The starting design is an antibody Fv that sits against an exposed strand and the adjoining loops of its target, a PAAR domain-containing protein. Every structure here is predicted, and every effect comes from comparing computed interface scores, with nothing measured.

Target sequence: MSKSVVRIGDYCMEAIPHFCITGSMNVSINNKPICCQGDSFTEARVLTNGSKTVFVNGYGVGRVGDQVSCGSKITSGSPNVFCS

Starting design: VH: QVQLVESGGGVVRPGRSLRLSCAASGFTLSDYHMNWVRQAPGKGLEWVAYISNGFYPTYYRDSVKGRFTISRDDSKNTLYLQMNSLRTEDTAVYYCARMGEFDIEPGISAHSMDVWGLGTTVTVSS VL: DIVMTQSPLSLSVTPGEPASISCRSSQSLGRDPGISNLDWYLQKPGHSPQLLIYLVSKRASGVPDRFSGSGSGTEYTLKISRVEAEDVGVYYCMQISRKSATFGQGTKLEIK

Here is the predicted structure of the unmutated complex.
């Protein structure tokens, strides 16, 4: 099942959304740094999981539906780049 | 026509500060990730700092973390490097460099420094 | 940080002859199916650096086809099939990782 790839500025949804604020300096998706497992979100949150088959810089690529440490799932991602 | 011009270099004592500017022309700065790269006299190239085409992220070489701050003012099409607590080992020519976007697949890009400035010299000496 | 090691550090070549510069990384730069972002830059005497090769093997705009790049994993090579006088300068390999970039020490190319 293909899921949208997560980039800088993509977010999870709860009462206060959290946004990805770190990412790769050498790989961009739609001109924004790609967000992977272990990357930081606002308010000291982190992306806790990612793809188990597609990696950038050795870390699993983040996707819509992946979990942030606040317990919420990513709801925003690339309109045209997907991975499993 | 695409050009980067650095300014703000000079001679300062250790512990002082300088602010470098990098004026971009012929392209829109907000479309690009940017770097500062330095070169000590008679030495090789050394990456210093990175800023994405947005506000975040920024990254720094370890030896300048906490002392240097990269920033951008896209309304002035200008990149900055604030250098605090300068040390003699910071003596170098400082280049700003644009990270060009090179497509791998639709929507997926890699980056390389395709446009470099002319350099500005920073000398830190007692 | 990933350490990039170039060899040789200095190279003296007769015009028209080939040259080869090697660059080794302390860690693999590519992972299957990863992306290797390994660049080559030339700094001619008295000038700013210029991009020669990006993504291991792709020539930047305006770079003559006598320049070629290759490699994978930890070993990368820049070749000049026939050295010309305008090729003098210092050649740098560079990798961009997730949160940093690292140059090799540079290889000075001179004409005999």
């Amino acid at each position: 099942m293909s899921k949208s790839v997560v980039r800088i500025g993509d977010y999870c949804m709860e009462a206060i959304p959290h946004f990805c604020i770190t990412g790769s300096m050498n790989v961009s998706i739609n001109n924004k740094p790609i967000c992977c497992q272990g990357d930081s979100f606002t308010e000291a949150r982190v992306l806790t999981n990612g793809s188990k088959t597609v990696f950038v810089n050795g870390y699993g690529v983040g996707r819509v539906g992946d979990q942030v440490s606040c317990g919420s799932k990513i709801t925003s991602g690339s309109p045209n780049v997907f991975c499993s | 026509q695409v050009q980067l011009v650095e300014s703000g270099g000079g001679v300062v004592r250790p512990g002082r500060s300088l602010r470098l500017s990098c004026a971009a022309s012929g392209f829109t700065l907000s479309d690009y990730h940017m770097n500062w790269v330095r070169q000590a006299p008679g030495k090789g190239l050394e990456w210093v700092a990175y800023i994405s085409n947005g506000f975040y992220p920024t990254y720094y070489r370890d030896s300048v973390k906490g002392r240097f701050t990269i920033s951008r003012d896209d309304s002035k099409n200008t990149l900055y490097l604030q250098m605090n607590s300068l040390r003699t080992e910071d003596t170098a020519v400082y280049y700003c460099a644009r990270m060009g976007e090179f497509d791998i697949e639709p929507g997926i890009s890699a980056h390389s420094m395709d446009v470099w400035g002319l350099g500005t010299t920073v000398t830190v000496s007692s | 940080d990933i350490v990039m090691t170039q060899s040789p550090l200095s190279l003296s070549v007769t015009p028209g002859e080939p040259a080869s510069i090697s660059c080794r990384s302390s860690q693999s730069l590519g992972r299957d199916p990863g992306i290797s972002n390994l660049d080559w830059y030339l700094q001619k005497p008295g000038h700013s650096p210029q991009l020669l090769i990006y993504l291991v093997s792709k020539r930047a705009s305006g770079v003559p086809d006598r320049f070629s790049g290759s490699g994978s994993g930890t070993e990368y090579t820049l070749k000049i099939s026939r050295v010309e006088a305008e090729d003098v300068g210092v050649y740098y390999c560079m990798q961009i990782s997730r949160k940093s970039a690292t140059f090799g020490q540079g290889t000075k190319l001179e004409i005999k």

Residues are numbered sequentially along each chain, with H: and L: marking the binder's heavy and light chains; unprefixed residues are the target's. In CDR-H3, H:Gly107 and H:Ser109 pair backbone to backbone with Asn30 and Ser28. H:Trp47, H:Tyr50, H:Tyr59 and L:Ile96 surround Met25, and L:Arg98 forms a salt bridge with Asp39. Each design derives from, and is compared with, the incumbent, the best design so far.

The first design changes L:Asn37, which rests against Asn26, to Asp. It ranks level with the start and is not kept. The aspartate retains the contact and adds a hydrogen bond to Asn26, whose value may be offset by the cost of stripping water from a charge.

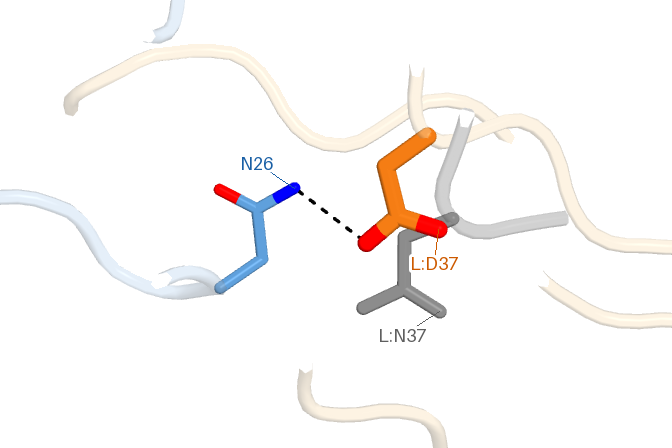
L:Asn37 to Asp beside Asn26, with the old side chain gray, the new one orange and target residues blue. Dashes in these pictures mark polar contacts in a single prediction; the description keeps to bonds found in a majority of the models.

H:Ile108 to Pro alters a CDR-H3 residue that lies against Ile29 and Val81. This design is inferior by the score. Proline reaches only Ile29, and the hydrogen bonds from H:Gly107 to Asn30 and H:His33 to Ser28 disappear. Its ring probably covers less hydrophobic surface and distorts the neighboring backbone pairing.

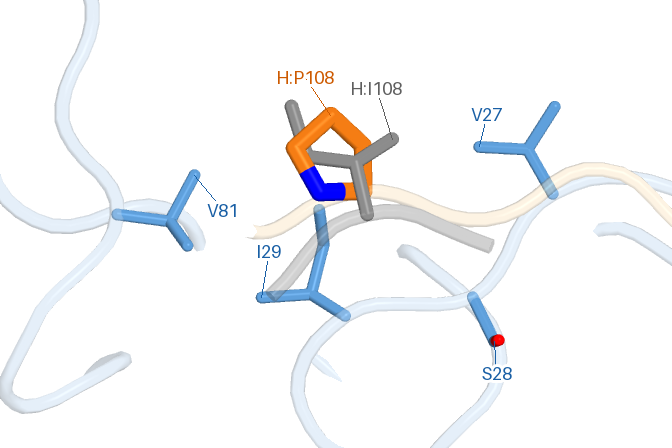
H:Ile108 to Pro, with target Val27, Ser28, Ile29 and Val81.

The next design combines H:Tyr56 to Phe, H:Ser109 to Asp, L:Asn37 to Arg and L:Ser100 to Asn. The old residues contact Ile21, Ser28, Asn26 and, marginally, Met25, respectively. The combination ranks lower. Those contacts persist and H:Phe56 adds Ile8, so they do not explain the decline; the new charges, lacking salt-bridge partners, may contribute.

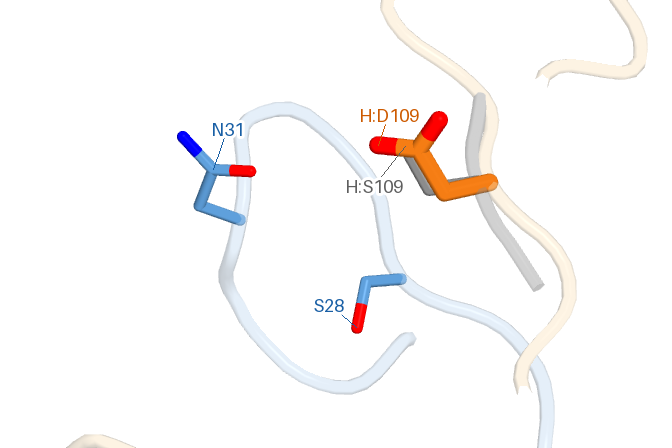
H:Ser109 to Asp, with target Ser28 and Asn31.

H:Asp31 to Gly, H:Tyr50 to Thr, L:Pro33 to Gly and L:Ala101 to Val come together. The tyrosine lies against Met25, while the others only graze Asn31, Thr53 and Met25, respectively. The design comes out far behind in the prediction. H:Thr50 still meets Met25 and H:Tyr56 gains target Pro33, but H:His33 loses Ser28 and Pro33, and H:Asn53 loses Asn31. Removing an aromatic ring and adding flexible glycines may loosen the site.

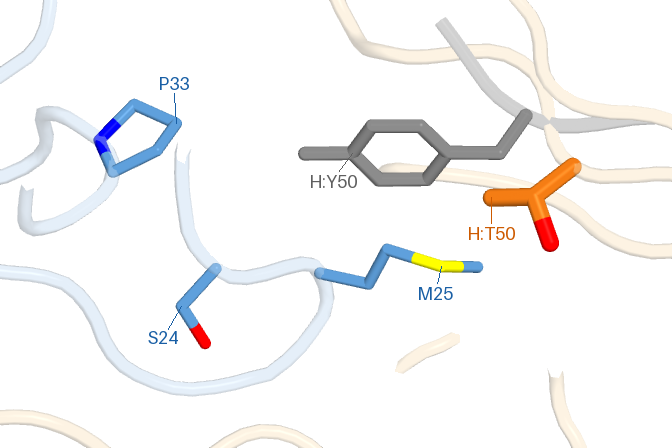
H:Tyr50 to Thr, with target Ser24, Met25 and Pro33.

L:Pro33 to Phe replaces the CDR-L1 proline that skims Thr53. The substitution is predicted to be helpful, and this design becomes the incumbent. The ring settles against Val27, Ile34, Val54 and Val56, while neighboring L:Asp32 now touches Val56 and hydrogen-bonds to the Asn57 backbone. The likely benefit is burial of a hydrophobic patch that proline leaves unused.

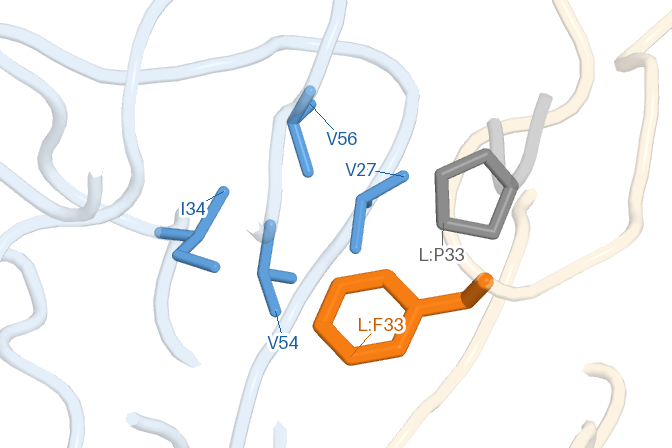
L:Pro33 to Phe among target Val27, Ile34, Val54 and Val56, with the old binder laid onto the new pose.

Onto this background go H:Ser52 to Asn, H:Met99 to Leu, L:Arg31 to Asn and L:Asp32 to Ser. The heavy-chain residues brush target Pro33 and Met25, respectively; L:Arg31 now has no stable partner, and L:Asp32 meets Val56 and Asn57. Superior by the score, the design becomes the incumbent with all four substitutions. L:Asn31 contacts Val56, and L:Ser32 lies along Val54 and Phe55, hydrogen-bonding to the Phe55 backbone. The new heavy-chain residues remain peripheral.

Elsewhere, H:Glu101 bonds to Asn31 in place of H:Asp31 and H:Asn53, L:Arg98 gains the Gln37 backbone, and H:His33 loses Ser28. A closer fit of CDR-L1 is a plausible cause of the gain, although no substitution is isolated.

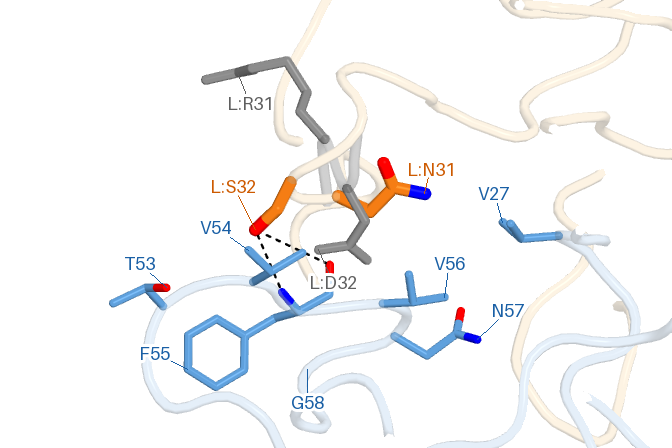
L:Asp32 to Ser and L:Arg31 to Asn, with target Val27 and Thr53 through Gly58.

L:Ser97 to Asn alters a CDR-L3 residue at the fringe of Met25, Asn26 and Asn57. The ranking is essentially unchanged, and the incumbent stays. A hydrogen bond to Met25 appears, but it joins backbone atoms, so the new side chain may add little.

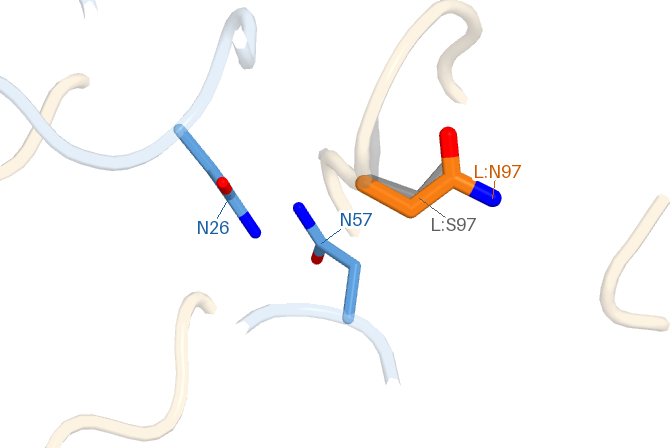
L:Ser97 to Asn, with target Asn26 and Asn57.

In the same loop, L:Lys99, in slight contact with Thr22, Met25 and Asp39, changes to Arg. The substitution is predicted to be harmless but is not adopted. Arginine hydrogen-bonds to Thr22 and forms a salt bridge with Asp39. Because L:Arg98 already pairs with that carboxylate, another cation may offer little.

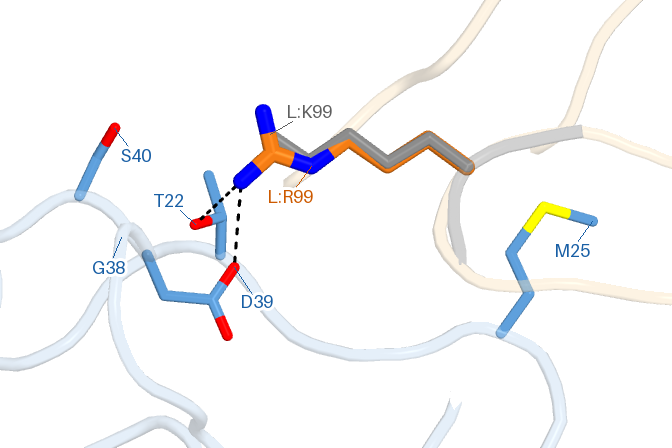
L:Lys99 to Arg, with target Thr22, Met25 and Asp39.

Another design joins H:Tyr50 to Leu, H:Ser109 to Gly, L:Asn31 to Phe and L:Asn37 to Gln, at positions touching Met25, Ser28, Val56 and Asn26, respectively. It ranks far lower. L:Phe31 bonds to the Asn57 backbone, and L:Gln37 and H:His111 gain hydrogen bonds around Asn26, but L:Ser32 loses Val54 and its bonds to Phe55. The bulky ring may displace CDR-L1, though the lost tyrosine or added glycine could also matter.

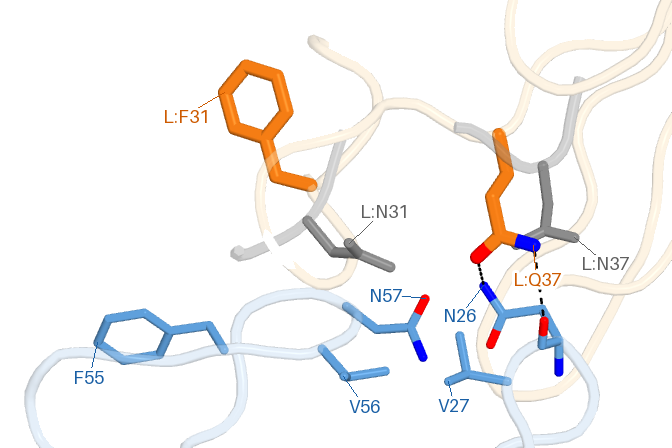
L:Asn31 to Phe and L:Asn37 to Gln, with target Asn26, Val27 and Phe55 through Asn57.

H:Ile108 to Val, H:Ser109 to Ile and H:His111 to Asn accompany L:Ser32 to Asp. The old heavy-chain residues cover Asn26, Ser28, Ile29 and Val81, and the light-chain serine holds Val54 and Phe55. The prediction puts this design far behind. L:Asp32 shifts to Asn26, Val27, Val56 and Asn57, leaving L:Phe33 to bond with Phe55. CDR-H3 keeps its Ser28 pairing, but H:Val108 misses Val81 and H:Glu101 loses Asn31. Reduced hydrophobic cover and a rearranged CDR-L1 are both plausible causes.

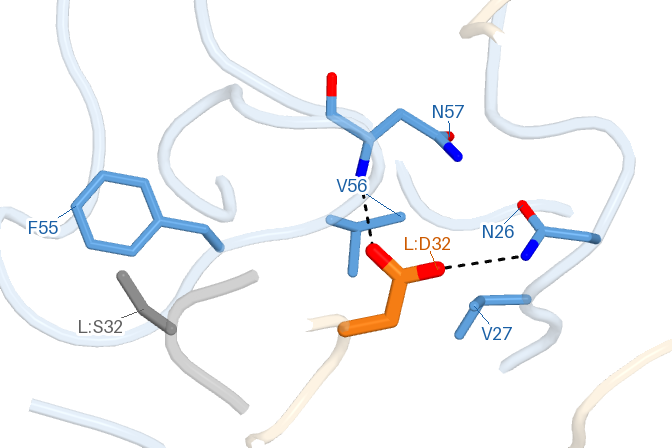
L:Ser32 to Asp near target Asn26, Val27 and Phe55 through Asn57, with the old binder laid onto the new pose.

The next substitutions are H:Tyr59 to Ile, H:Ile108 to Tyr, H:Ser109 to Ile and L:Arg98 to Lys. H:Tyr59 engages Gly23 and Met25; the CDR-H3 pair engages Ser28, Ile29 and Val81; and L:Arg98 spans Met25, Gln37, Asp39, Asn57 and target Tyr59. The design is greatly inferior by the score. The binder cannot be placed reliably, so new contacts are unknown. Disturbing several anchors at once may be responsible.

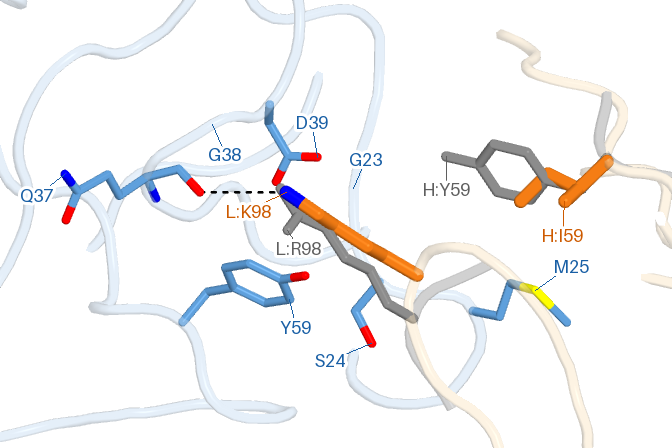
L:Arg98 to Lys and H:Tyr59 to Ile, with target Gly23, Met25, Gln37, Asp39 and Tyr59.

L:Arg98 to Lys also appears with H:Asn52 to Leu, L:Ser97 to Lys and L:Ser100 to Asp. Unlike the well-connected arginine, the other three make only glancing contacts, including with Met25 and target Pro33. The set is predicted to be very harmful. L:Lys98 keeps the salt bridge but loses Gln37, and L:Lys97 meets Asn57. H:Leu52 reaches Met25 and Pro33, while H:Trp47 and H:Tyr59 lose Met25 and H:Pro57 loses Ile8. Disruption of the aromatic enclosure around Met25 may outweigh the additions.

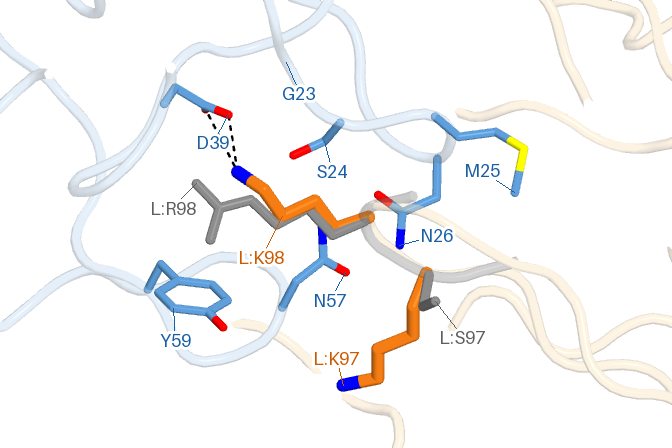
L:Arg98 to Lys and L:Ser97 to Lys, with target Met25, Asp39, Asn57 and Tyr59.

H:His111 to Ser replaces a ring that lies against Asn26 and hydrogen-bonds to Ser28. The design ranks lower. Serine bonds to the Met25 and Asn26 backbones instead, while H:Glu101 gains a bond to Ser28 but fits less closely against Asn31. The new bonds apparently do not compensate for the surface histidine covers.

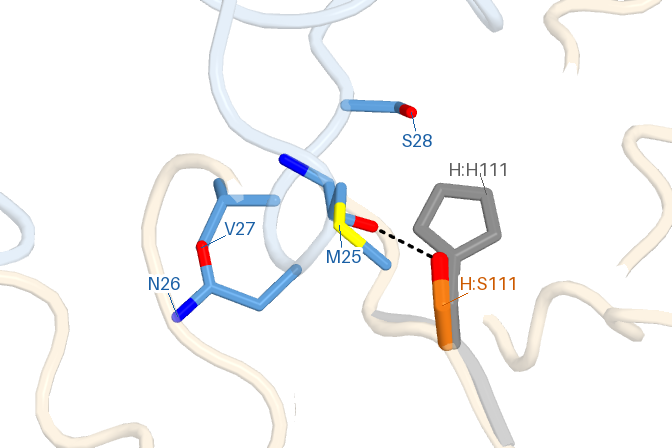
H:His111 to Ser, with target Met25 through Ser28.

H:Ile104 to Val shortens a CDR-H3 side chain with no persistent target contact. The score shows no real difference, and the incumbent remains. Valine also stays clear of the target, which probably explains the tie.

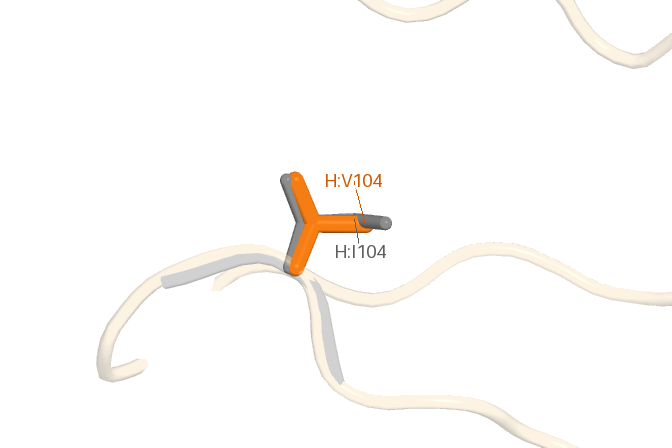
H:Ile104 to Val, with no target residue close enough to draw.

H:Asn52 to Ser, L:Asn31 to Arg, L:Ser32 to Asp and L:Phe33 to Pro restore the starting sequence except for H:Leu99. H:Asn52 is peripheral, whereas the CDR-L1 residues cover Ile34 and Val54 through Val56. This design comes out far behind. The restored loop hardly reaches the target, although the earlier heavy-chain bonds to Ser28 and Asn31 return. This supports a major role for CDR-L1 and indicates that H:Leu99 alone cannot sustain the gains.

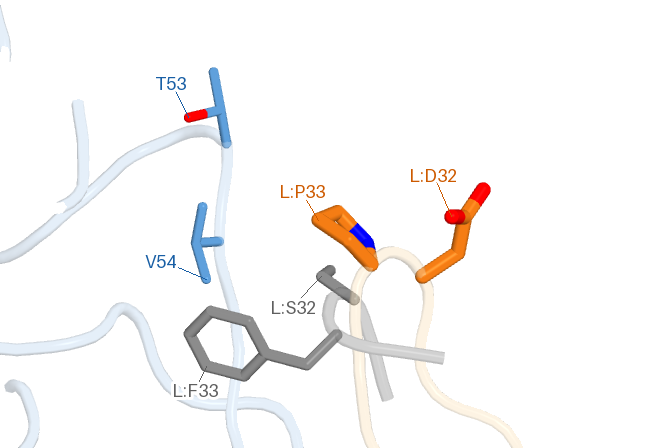
L:Phe33 to Pro and L:Ser32 to Asp near target Thr53 and Val54, with the old binder laid onto the new pose.

H:Met113 to Phe enlarges a residue at the base of CDR-H3 that has no regular target partner. The substitution is neutral in the prediction and is not carried forward. The ring finds no partner either, so its hydrophobic surface presumably adds nothing to the interface.

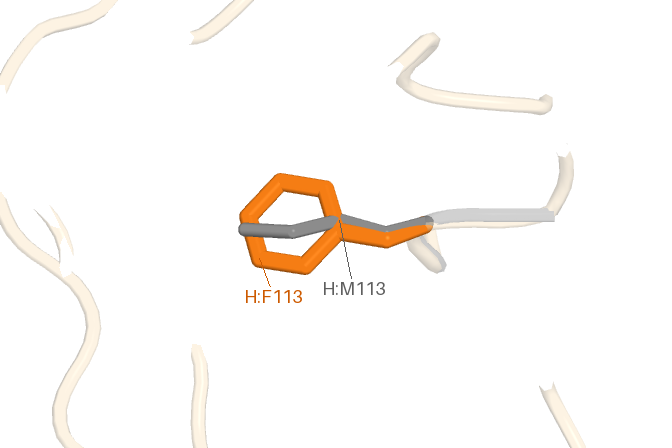
H:Met113 to Phe, with no target residue close enough to draw.

L:Asn37 to Ser shortens a residue that, in the incumbent, touches Asn26 and bonds to its backbone. The two designs rank about equally, and asparagine stays. Serine only grazes Asn26, suggesting that this contact contributes little.

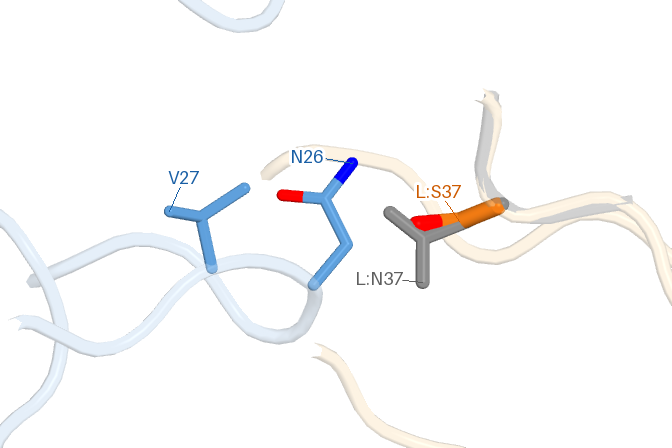
L:Asn37 to Ser, with target Asn26 and Val27.

The best design overall carries L:Pro33 to Phe together with H:Ser52 to Asn, H:Met99 to Leu, L:Arg31 to Asn and L:Asp32 to Ser. It ranks far higher than the start, and its interface is predicted with confidence.

Final design: VH: QVQLVESGGGVVRPGRSLRLSCAASGFTLSDYHMNWVRQAPGKGLEWVAYINNGFYPTYYRDSVKGRFTISRDDSKNTLYLQMNSLRTEDTAVYYCARLGEFDIEPGISAHSMDVWGLGTTVTVSS VL: DIVMTQSPLSLSVTPGEPASISCRSSQSLGNSFGISNLDWYLQKPGHSPQLLIYLVSKRASGVPDRFSGSGSGTEYTLKISRVEAEDVGVYYCMQISRKSATFGQGTKLEIK

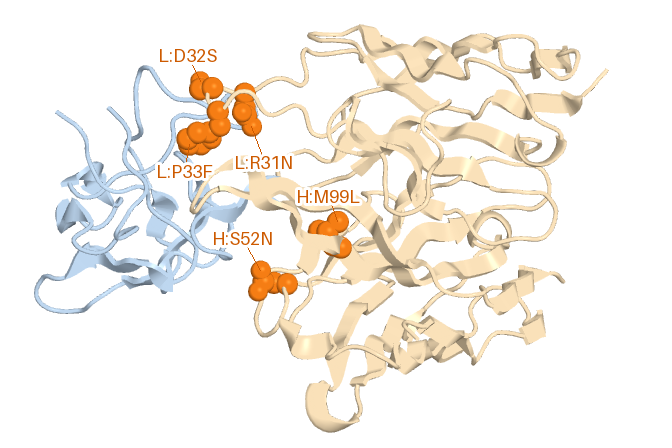
The whole final complex, with the target pale blue, the binder pale orange and side chains that differ from the start as orange spheres.

Against this target, the predictions favor hydrophobic cover combined with backbone pairing. The clearest preferences are a large nonpolar ring, L:Phe33, against Ile34, Val54 and Val56; a branched aliphatic residue, H:Ile108, reaching both Ile29 and Val81; and a hydrogen-bonding ring, H:His111, at Asn26 and Ser28. Grouped substitutions also suggest keeping the small polar L:Asn31 and L:Ser32 along Val54 through Val56, the aromatic H:Trp47, H:Tyr50 and H:Tyr59 around Met25, and the long, positively charged L:Arg98 at Gln37 and Asp39.

The predictions disfavor proline within the CDR-H3 segment that pairs with Ser28 through Asn30, serine in place of H:His111, and combinations that displace L:Ser32 from Phe55 or strip aromatic cover from Met25. Extra polar bonds from replacing L:Asn37, L:Ser97 or L:Lys99 bring no predicted advantage, nor do the single substitutions outside the contact surface.